Interviewer: What surface does this minibinder cover on its target, a MarR family transcriptional regulator from Alphaproteobacteria?

The target is: MLHEPLHARPDNTPLDMAGLLEILAHNSARPRYAFMVLNLIARAARPNGSAGPDVVQGGALIPLRDWLCDALTPMGHREPGRIALALRVRRDLEAAGSLPAEPEEAERVVEAETRARIRTSSKTNISRAVSDLVRAGMIVRHYQGYRVDHHNRGAQRQAVYTLTPVARRLLQPHSPPATVAPPMRQASLPFG

The 63-residue starting binder is: DDDDDEFFDELFRELREALKRGDLKEAARLFRILFMNDDDGNPRAAEDFRKIFNRFFGFLDEQ

Designer: Its three helices cover a mostly helical surface where nonpolar patches lie among charged side chains. All structures and outcomes here are computed, not measured.

Interviewer: True or false: the binder mutation Glu62Ile, at a loop position with no steady target contact, weakens predicted binding.

Designer: False; it barely shifts. Isoleucine finds no partner either, which probably explains why. The starting design remains the current lead.

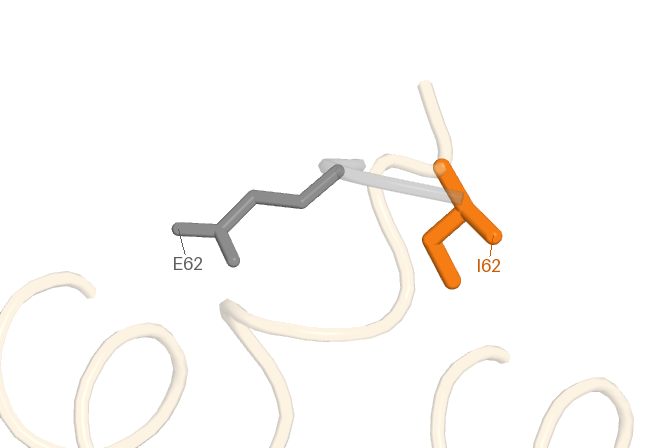
Glu62Ile is shown with the old side chain gray and the new orange; target residues, blue elsewhere, are too distant to draw. Here and below, any dashes link polar atoms that lie close in one sampled model; a bond that most other predictions lack is treated as absent in the text.

Interviewer: In helix 3, Phe56 rests against target Asn12, Thr13 and Met17. Weaker or stronger with Phe56Leu?

Designer: Neither, by prediction. Leucine keeps Asn12 and Met17, though nearby binder phenylalanines lose some contacts. A smaller nonpolar group seems sufficient, but the current lead stays.

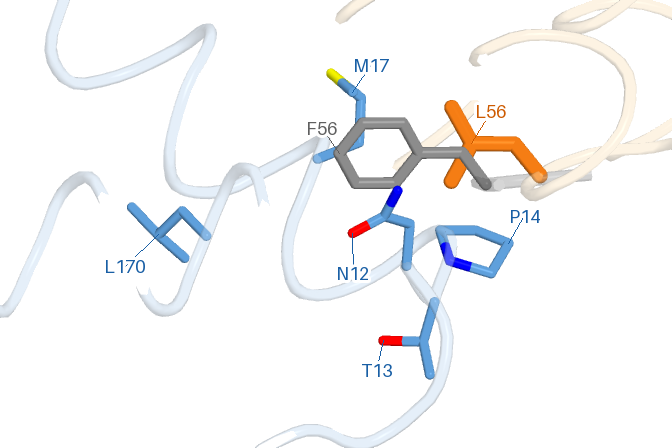
Phe56Leu is shown with target Asn12, Thr13 and Met17.

Interviewer: Loop residue Phe59 touches target Pro14. Is the effect of Phe59Val on predicted affinity positive, negative, or null?

Designer: Null, so it is not kept. Valine loses that contact, suggesting it contributes little.

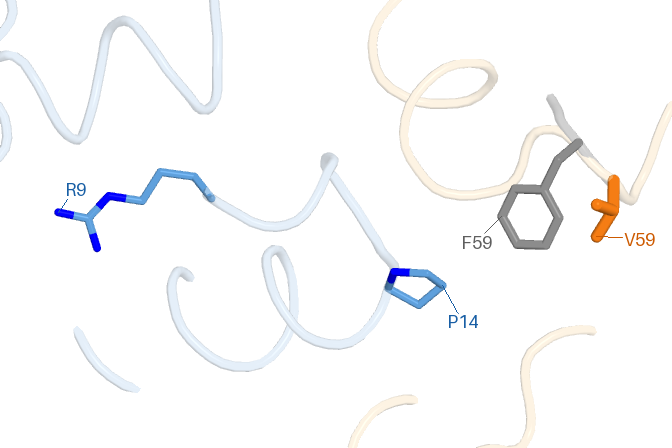
Phe59Val is shown with target Arg9 and Pro14.

Interviewer: In helix 1, Asp5 forms a salt bridge with target Arg30. True or false: Asp5Tyr weakens binding.

Designer: False; predicted binding hardly moves. Tyrosine lies against Arg30 while binder Asp2 takes over the bridge, perhaps compensating. The current lead stands.

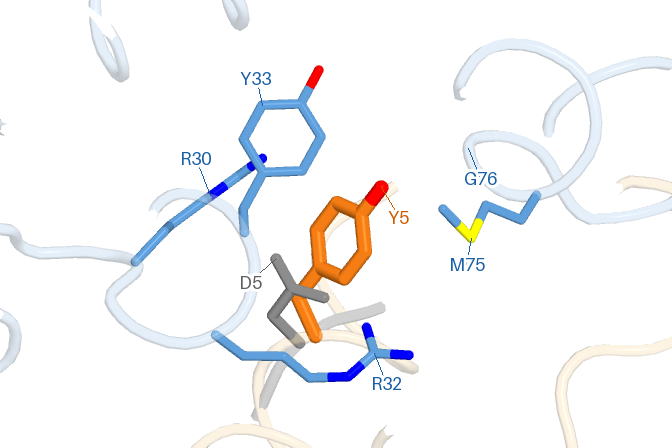
Asp5Tyr is shown with target Arg30, Arg32 and Tyr33.

Interviewer: The binder's Phe35, in helix 2, presses against the target's Arg32, Phe35 and Met36. Weaker or stronger with Phe35His?

Designer: Far weaker in the prediction, so it is dropped. No reliable pose emerges, but a smaller, more polar ring plausibly suits this greasy patch poorly.

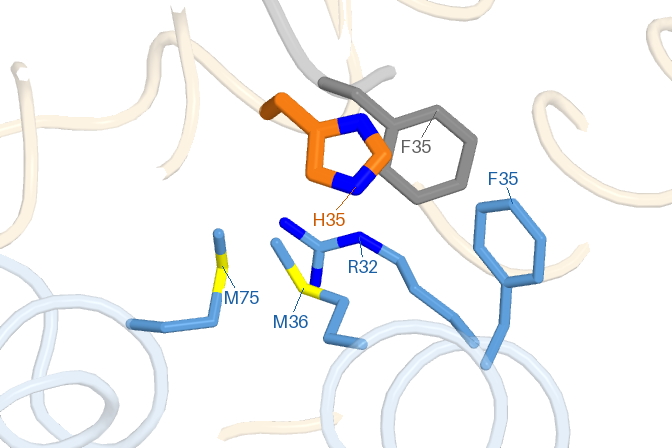
Binder Phe35His is shown with target Arg32, Phe35 and Met36.

Interviewer: Asp5Glu with Phe59Val revisits the contacts to target Arg30 and Pro14. Is the predicted effect positive, negative, or null?

Designer: Null, and neither is kept. Glutamate preserves the negative charge and the salt bridge, while valine again gives up the apparently dispensable Pro14 contact.

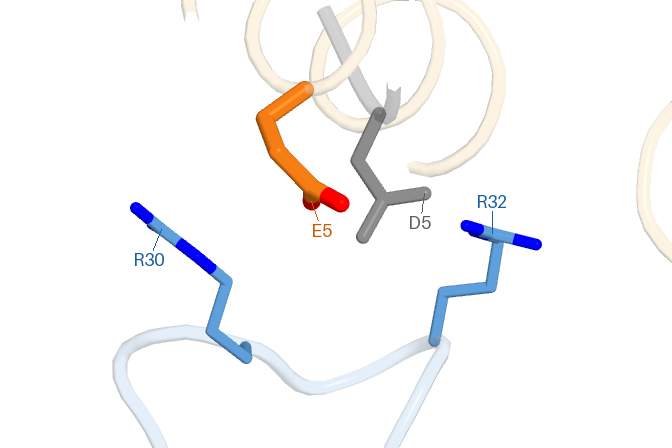
Asp5Glu is shown with target Arg30 and Arg32.

Interviewer: Phe31 in helix 2 meets target Met17 and Phe35; Pro43 in helix 3 has no steady partner. True or false: Phe31Ile with Pro43Arg weakens binding.

Designer: True, predicted binding is far weaker, and both are discarded. The pose is too uncertain to interpret. Lost aromatic packing or a disturbed start to helix 3 could be responsible.

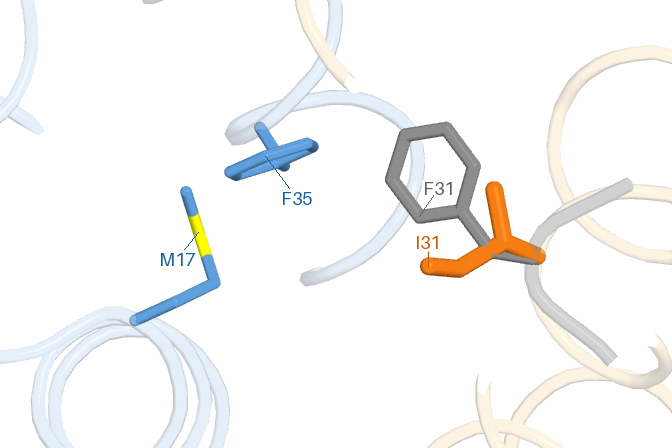
Phe31Ile is shown with target Met17 and Phe35.

Interviewer: Arg44 in helix 3 only grazes target Asp70 and Ala71. Weaker or stronger with Arg44Glu?

Designer: Stronger, as modelled, and this becomes the current lead. Glutamate forms a salt bridge with target Arg43, so reversing the charge likely turns repulsion into attraction. Elsewhere, binder Asp9 pairs with target Arg30, and binder Leu34 loses its backbone hydrogen bond to target Arg32.

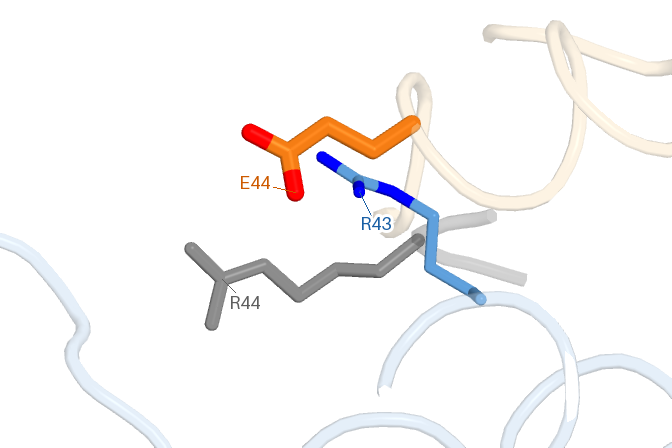
Arg44Glu is shown with target Arg43.

Interviewer: This step combines Phe8Leu, Gly41Tyr, Phe49Met and Ile52Val. Phe8 touches target Arg32, and loop residue Gly41 skims target Met75. In helix 3, Phe49 meets target Phe35, Met36 and Asn39, and Ile52 also meets Asn39. Positive, negative, or null?

Designer: Positive for predicted affinity, so all four join the current lead. Leu8 and Val52 keep their partners, Met49 only brushes Asn39, and Tyr41 settles against target Met36 and Leu72. The pose shifts, bringing binder Asp40 against Met36, and binder Asn42 and Ala45 against target Ala71. A better anchored loop may explain the gain, though no mutation is isolated here.

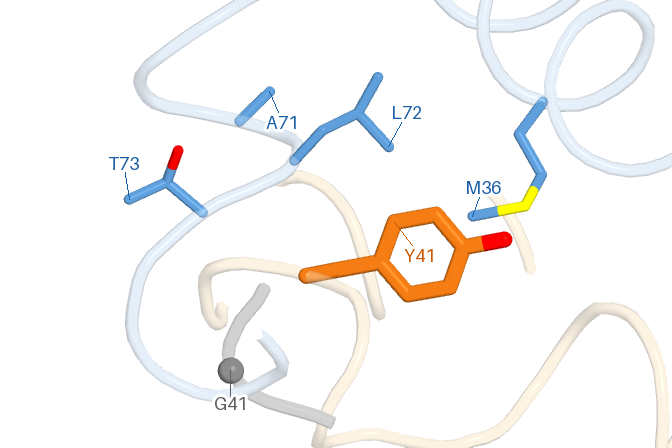
Gly41Tyr is shown with target Met36, Ala71 and Leu72.

Interviewer: True or false: Tyr41Phe, removing the hydroxyl from the ring on target Met36 and Leu72, weakens predicted binding.

Designer: True, so tyrosine stays. The pose shifts, phenylalanine moves to target Met75, and binder Asn42 loses its backbone hydrogen bond with target Ala71. The hydroxyl may help orient the ring, although it shows no hydrogen bond of its own.

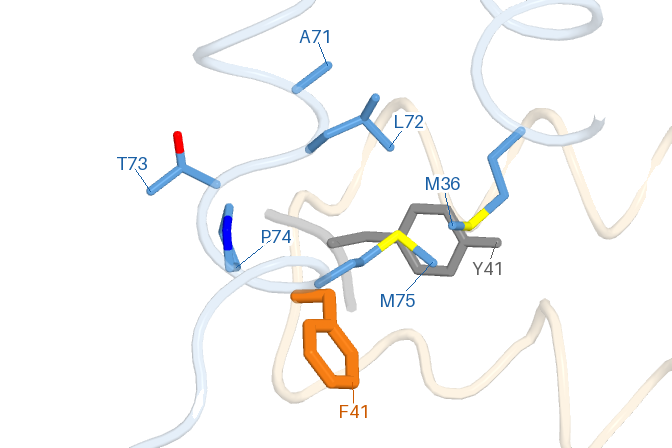
Tyr41Phe is shown with target Met36, Leu72 and Met75.

Interviewer: And Tyr41Leu, at that same contact: weaker or stronger?

Designer: Weaker by prediction, and it is set aside. In a shifted pose, leucine scarcely reaches target Ala71 and Leu72, and binder Asp40 leaves target Met36. Being nonpolar is apparently not enough here.

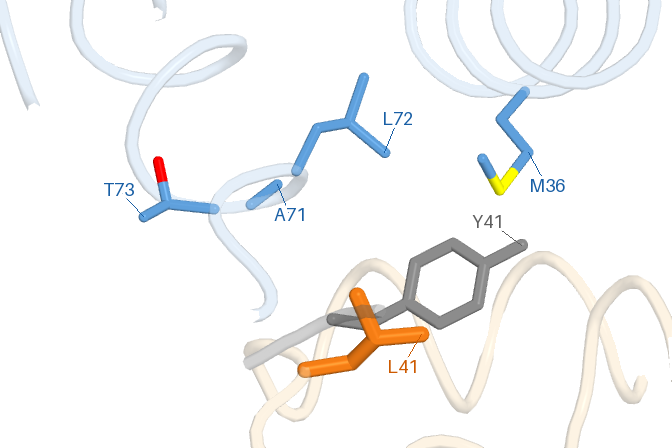
Tyr41Leu is shown with target Met36, Ala71 and Leu72.

Interviewer: Neighbouring Asn42 hydrogen-bonds to the backbones of target Asp70 and Ala71. Is Asn42Gln positive, negative, or null?

Designer: Negative for computed affinity, so asparagine stays. Glutamine holds Ala71 but loses the Asp70 bond as the pose shifts. Its extra methylene probably carries the amide out of position.

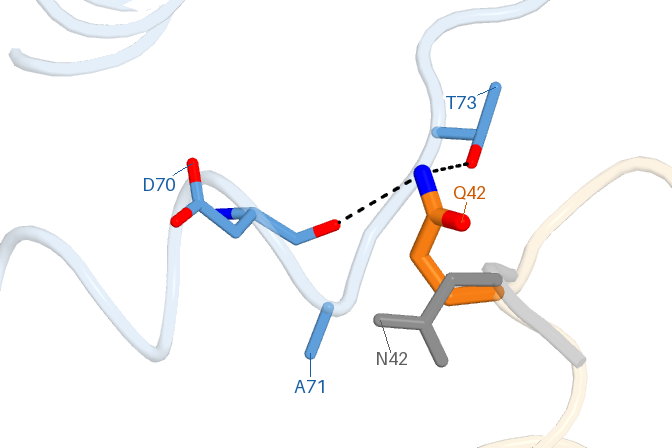
Asn42Gln is shown with target Asp70, Ala71 and Thr73.

Interviewer: In helix 1, Leu8 contacts target Arg32 and Leu15 contacts target Leu21. True or false: Leu8Val with Leu15Asp weakens binding.

Designer: True, the predicted loss is large, and both are rejected. No dependable pose remains. Placing a charge against nonpolar Leu21 is a likely cause, but the shorter valine, less suited to helices, may contribute.

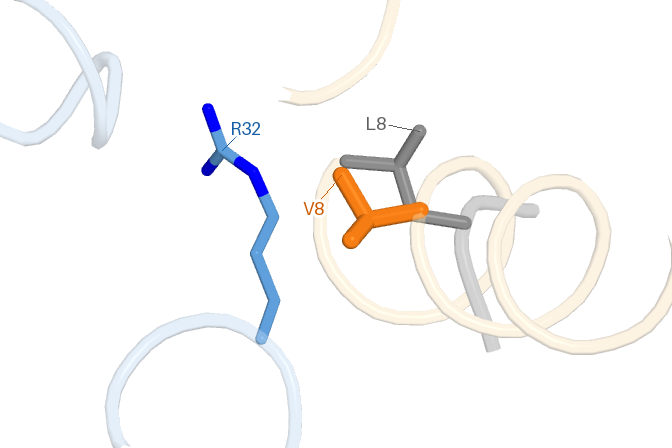
Leu8Val is shown with target Arg32.

Interviewer: In the current lead, Glu44 now just grazes target Gln57. Weaker or stronger with Glu44His?

Designer: Weaker, as modelled, so glutamate stays. Histidine grazes Gln57 too, so that contact doesn't explain it. The pose shifts, and losing negative charge near target Arg43 might matter.

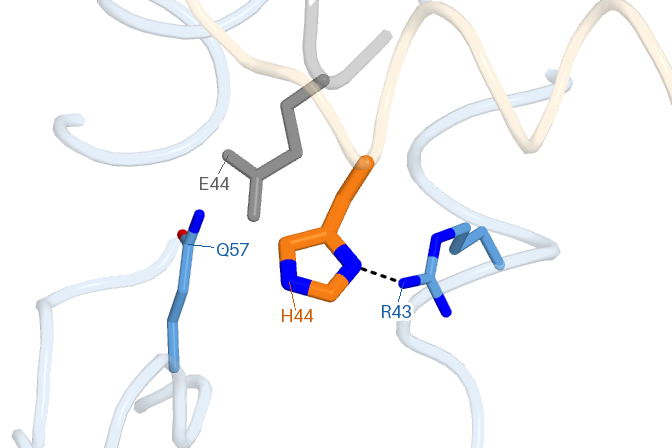
Glu44His is shown with target Arg43 and Gln57.

Interviewer: In helix 1, Phe12 sits against target Leu21, Pro31 and Arg32. Binder Arg16 lies along target Leu21, Glu22 and Ala25, forming a salt bridge with Glu22. Is Phe12Tyr with Arg16Ile positive, negative, or null?

Designer: Positive in the prediction, and both enter the current lead. Tyrosine keeps the ring's contacts and adds a hydrogen bond to Leu21's backbone. Isoleucine gives up the bridge but still covers Leu21 and Glu22. Binder Glu44 and Arg55 also gain hydrogen bonds, to target Gln57 and the Leu170 backbone respectively, while binder Asp5 loses its bridge. Adding polar bonds while retaining packing plausibly helps, but the two mutations cannot be credited separately.

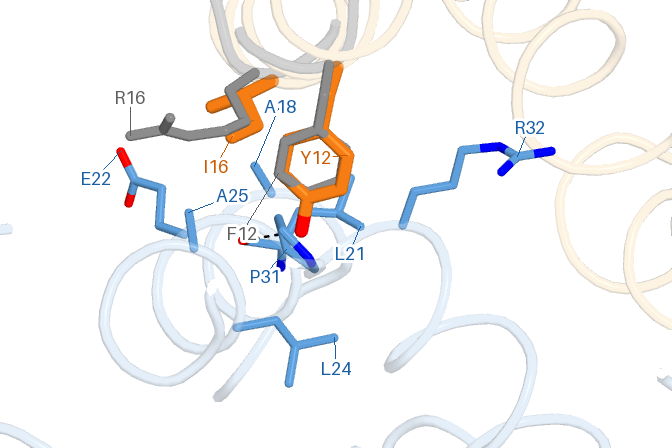
Phe12Tyr and Arg16Ile are shown with target Leu21, Glu22, Pro31 and Arg32.

Interviewer: Lys20 in helix 1 pairs with target Glu22, and Tyr41 rests on target Met36 and Leu72. True or false: Lys20Tyr with Tyr41Lys weakens predicted binding.

Designer: True, and neither is kept. Tyr20 hydrogen-bonds to Glu22 and touches target Leu15 and Ala18, but Lys41 hardly reaches target Pro74 and Glu79. The pose shifts and neighbouring loop contacts disappear. Given the earlier replacements, losing Tyr41 is the likelier cause.

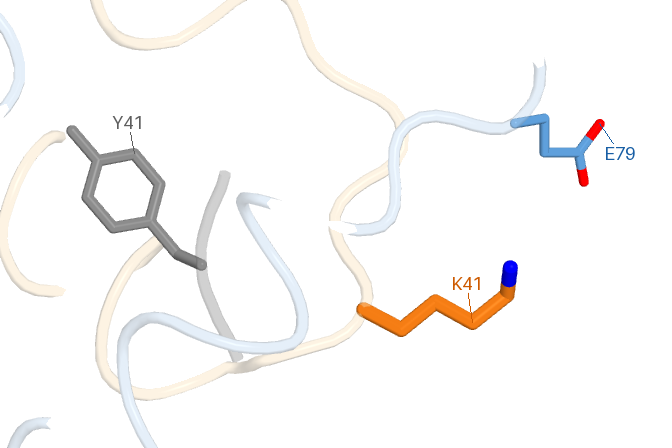
Tyr41Lys is shown with target Glu79.

Interviewer: Leu34 in helix 2 again has its backbone hydrogen bond to target Arg32. Loop residue Asp40 forms a salt bridge with that arginine and touches target Met36. Weaker or stronger with Leu34Phe and Asp40Ile?

Designer: Far weaker by prediction, so both are dropped. Phe34 merely leans on Arg32, and Ile40 moves to target Met75. Binder Asn42 loses its bond to target Ala71, and binder Asp48 its bridge to target Arg43. Depriving Arg32 of polar partners probably hurts, though either mutation could dominate.

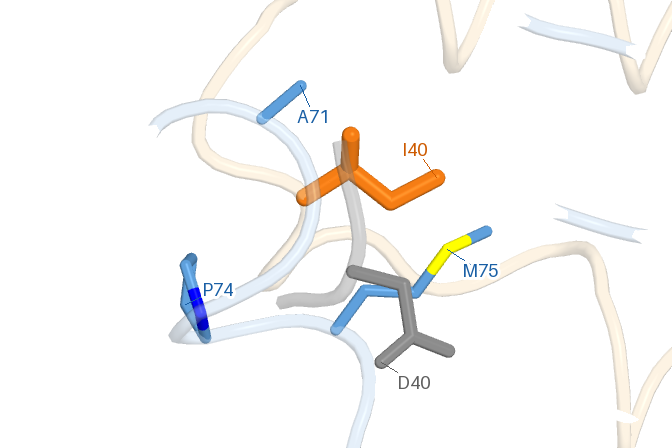
Asp40Ile is shown with target Ala71, Pro74 and Met75.

Interviewer: Take Tyr12Pro, Asp39Ser, Glu44Asn and Val52Met together. Tyr12 holds target Leu21, Pro31 and Arg32; loop residue Asp39 brushes target Thr73; Glu44 bonds to target Gln57; Val52 touches target Asn39. Positive, negative, or null?

Designer: Negative for predicted affinity, leaving the current lead unchanged. Pro12 has no steady contact, Ser39 skims target Arg78, Asn44 only grazes Gln57, and Met52 keeps Asn39. Proline removes the ring and tends to disrupt helices, making it the main suspect, though an unproven one.

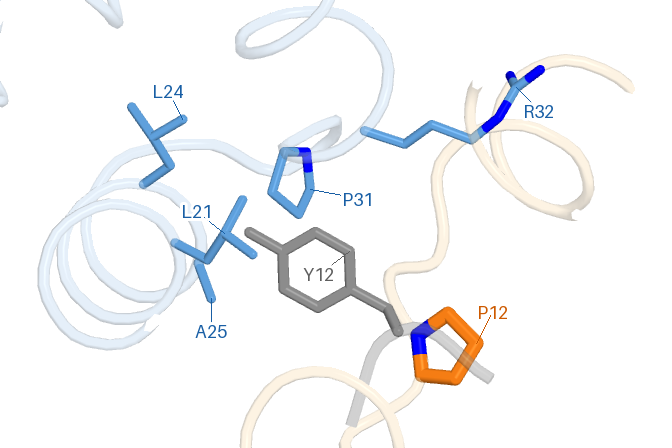
Tyr12Pro is shown with target Leu21, Pro31 and Arg32.

Interviewer: Which design comes out best overall?

Designer: The one carrying Phe8Leu, Phe12Tyr, Arg16Ile, Gly41Tyr, Arg44Glu, Phe49Met and Ile52Val. It is predicted to bind far better than the start, with a confidently modelled interface.

Its sequence is: DDDDDEFLDELYRELIEALKRGDLKEAARLFRILFMNDDDYNPEAAEDMRKVFNRFFGFLDEQ

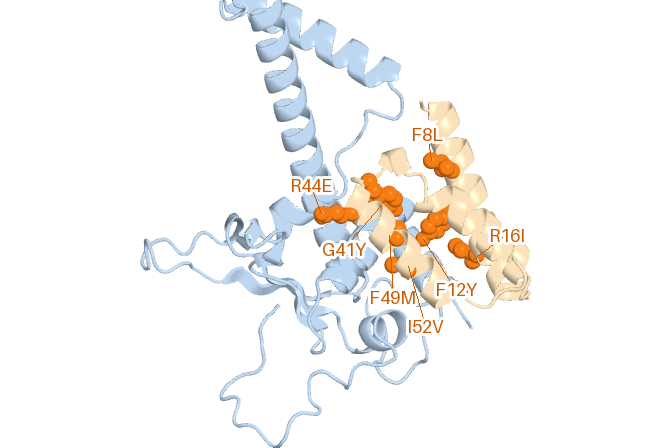
The final complex is shown with the target pale blue, the binder pale orange and the changed side chains as orange spheres.

Interviewer: What does this target want from a binder?

Designer: The predictions favor a nonpolar face edged with well-placed polar groups. On helix 1, that means Tyr12, Leu15 and Ile16 around target Leu21, with the tyrosine also bonding to its backbone. On helix 2, aromatic Phe31 and Phe35 cover the patch formed by target Met17, Arg32 and Phe35.

In the binder's loop, they favor tyrosine at 41 over phenylalanine or leucine, the short amide of Asn42, and acidic Asp40 beside target Arg32. On helix 3, they favor acidic Glu44 and Asp48 near target Gln57 and Arg43.

Binder positions 5, 56, 59 and 62 tolerate the substitutions tried. The predictions argue against histidine at 35 or 44 and, with less certainty because the mutations come in combinations, against a charge at 15, proline at 12, losing the ring at 31, or removing the polar partners of target Arg32.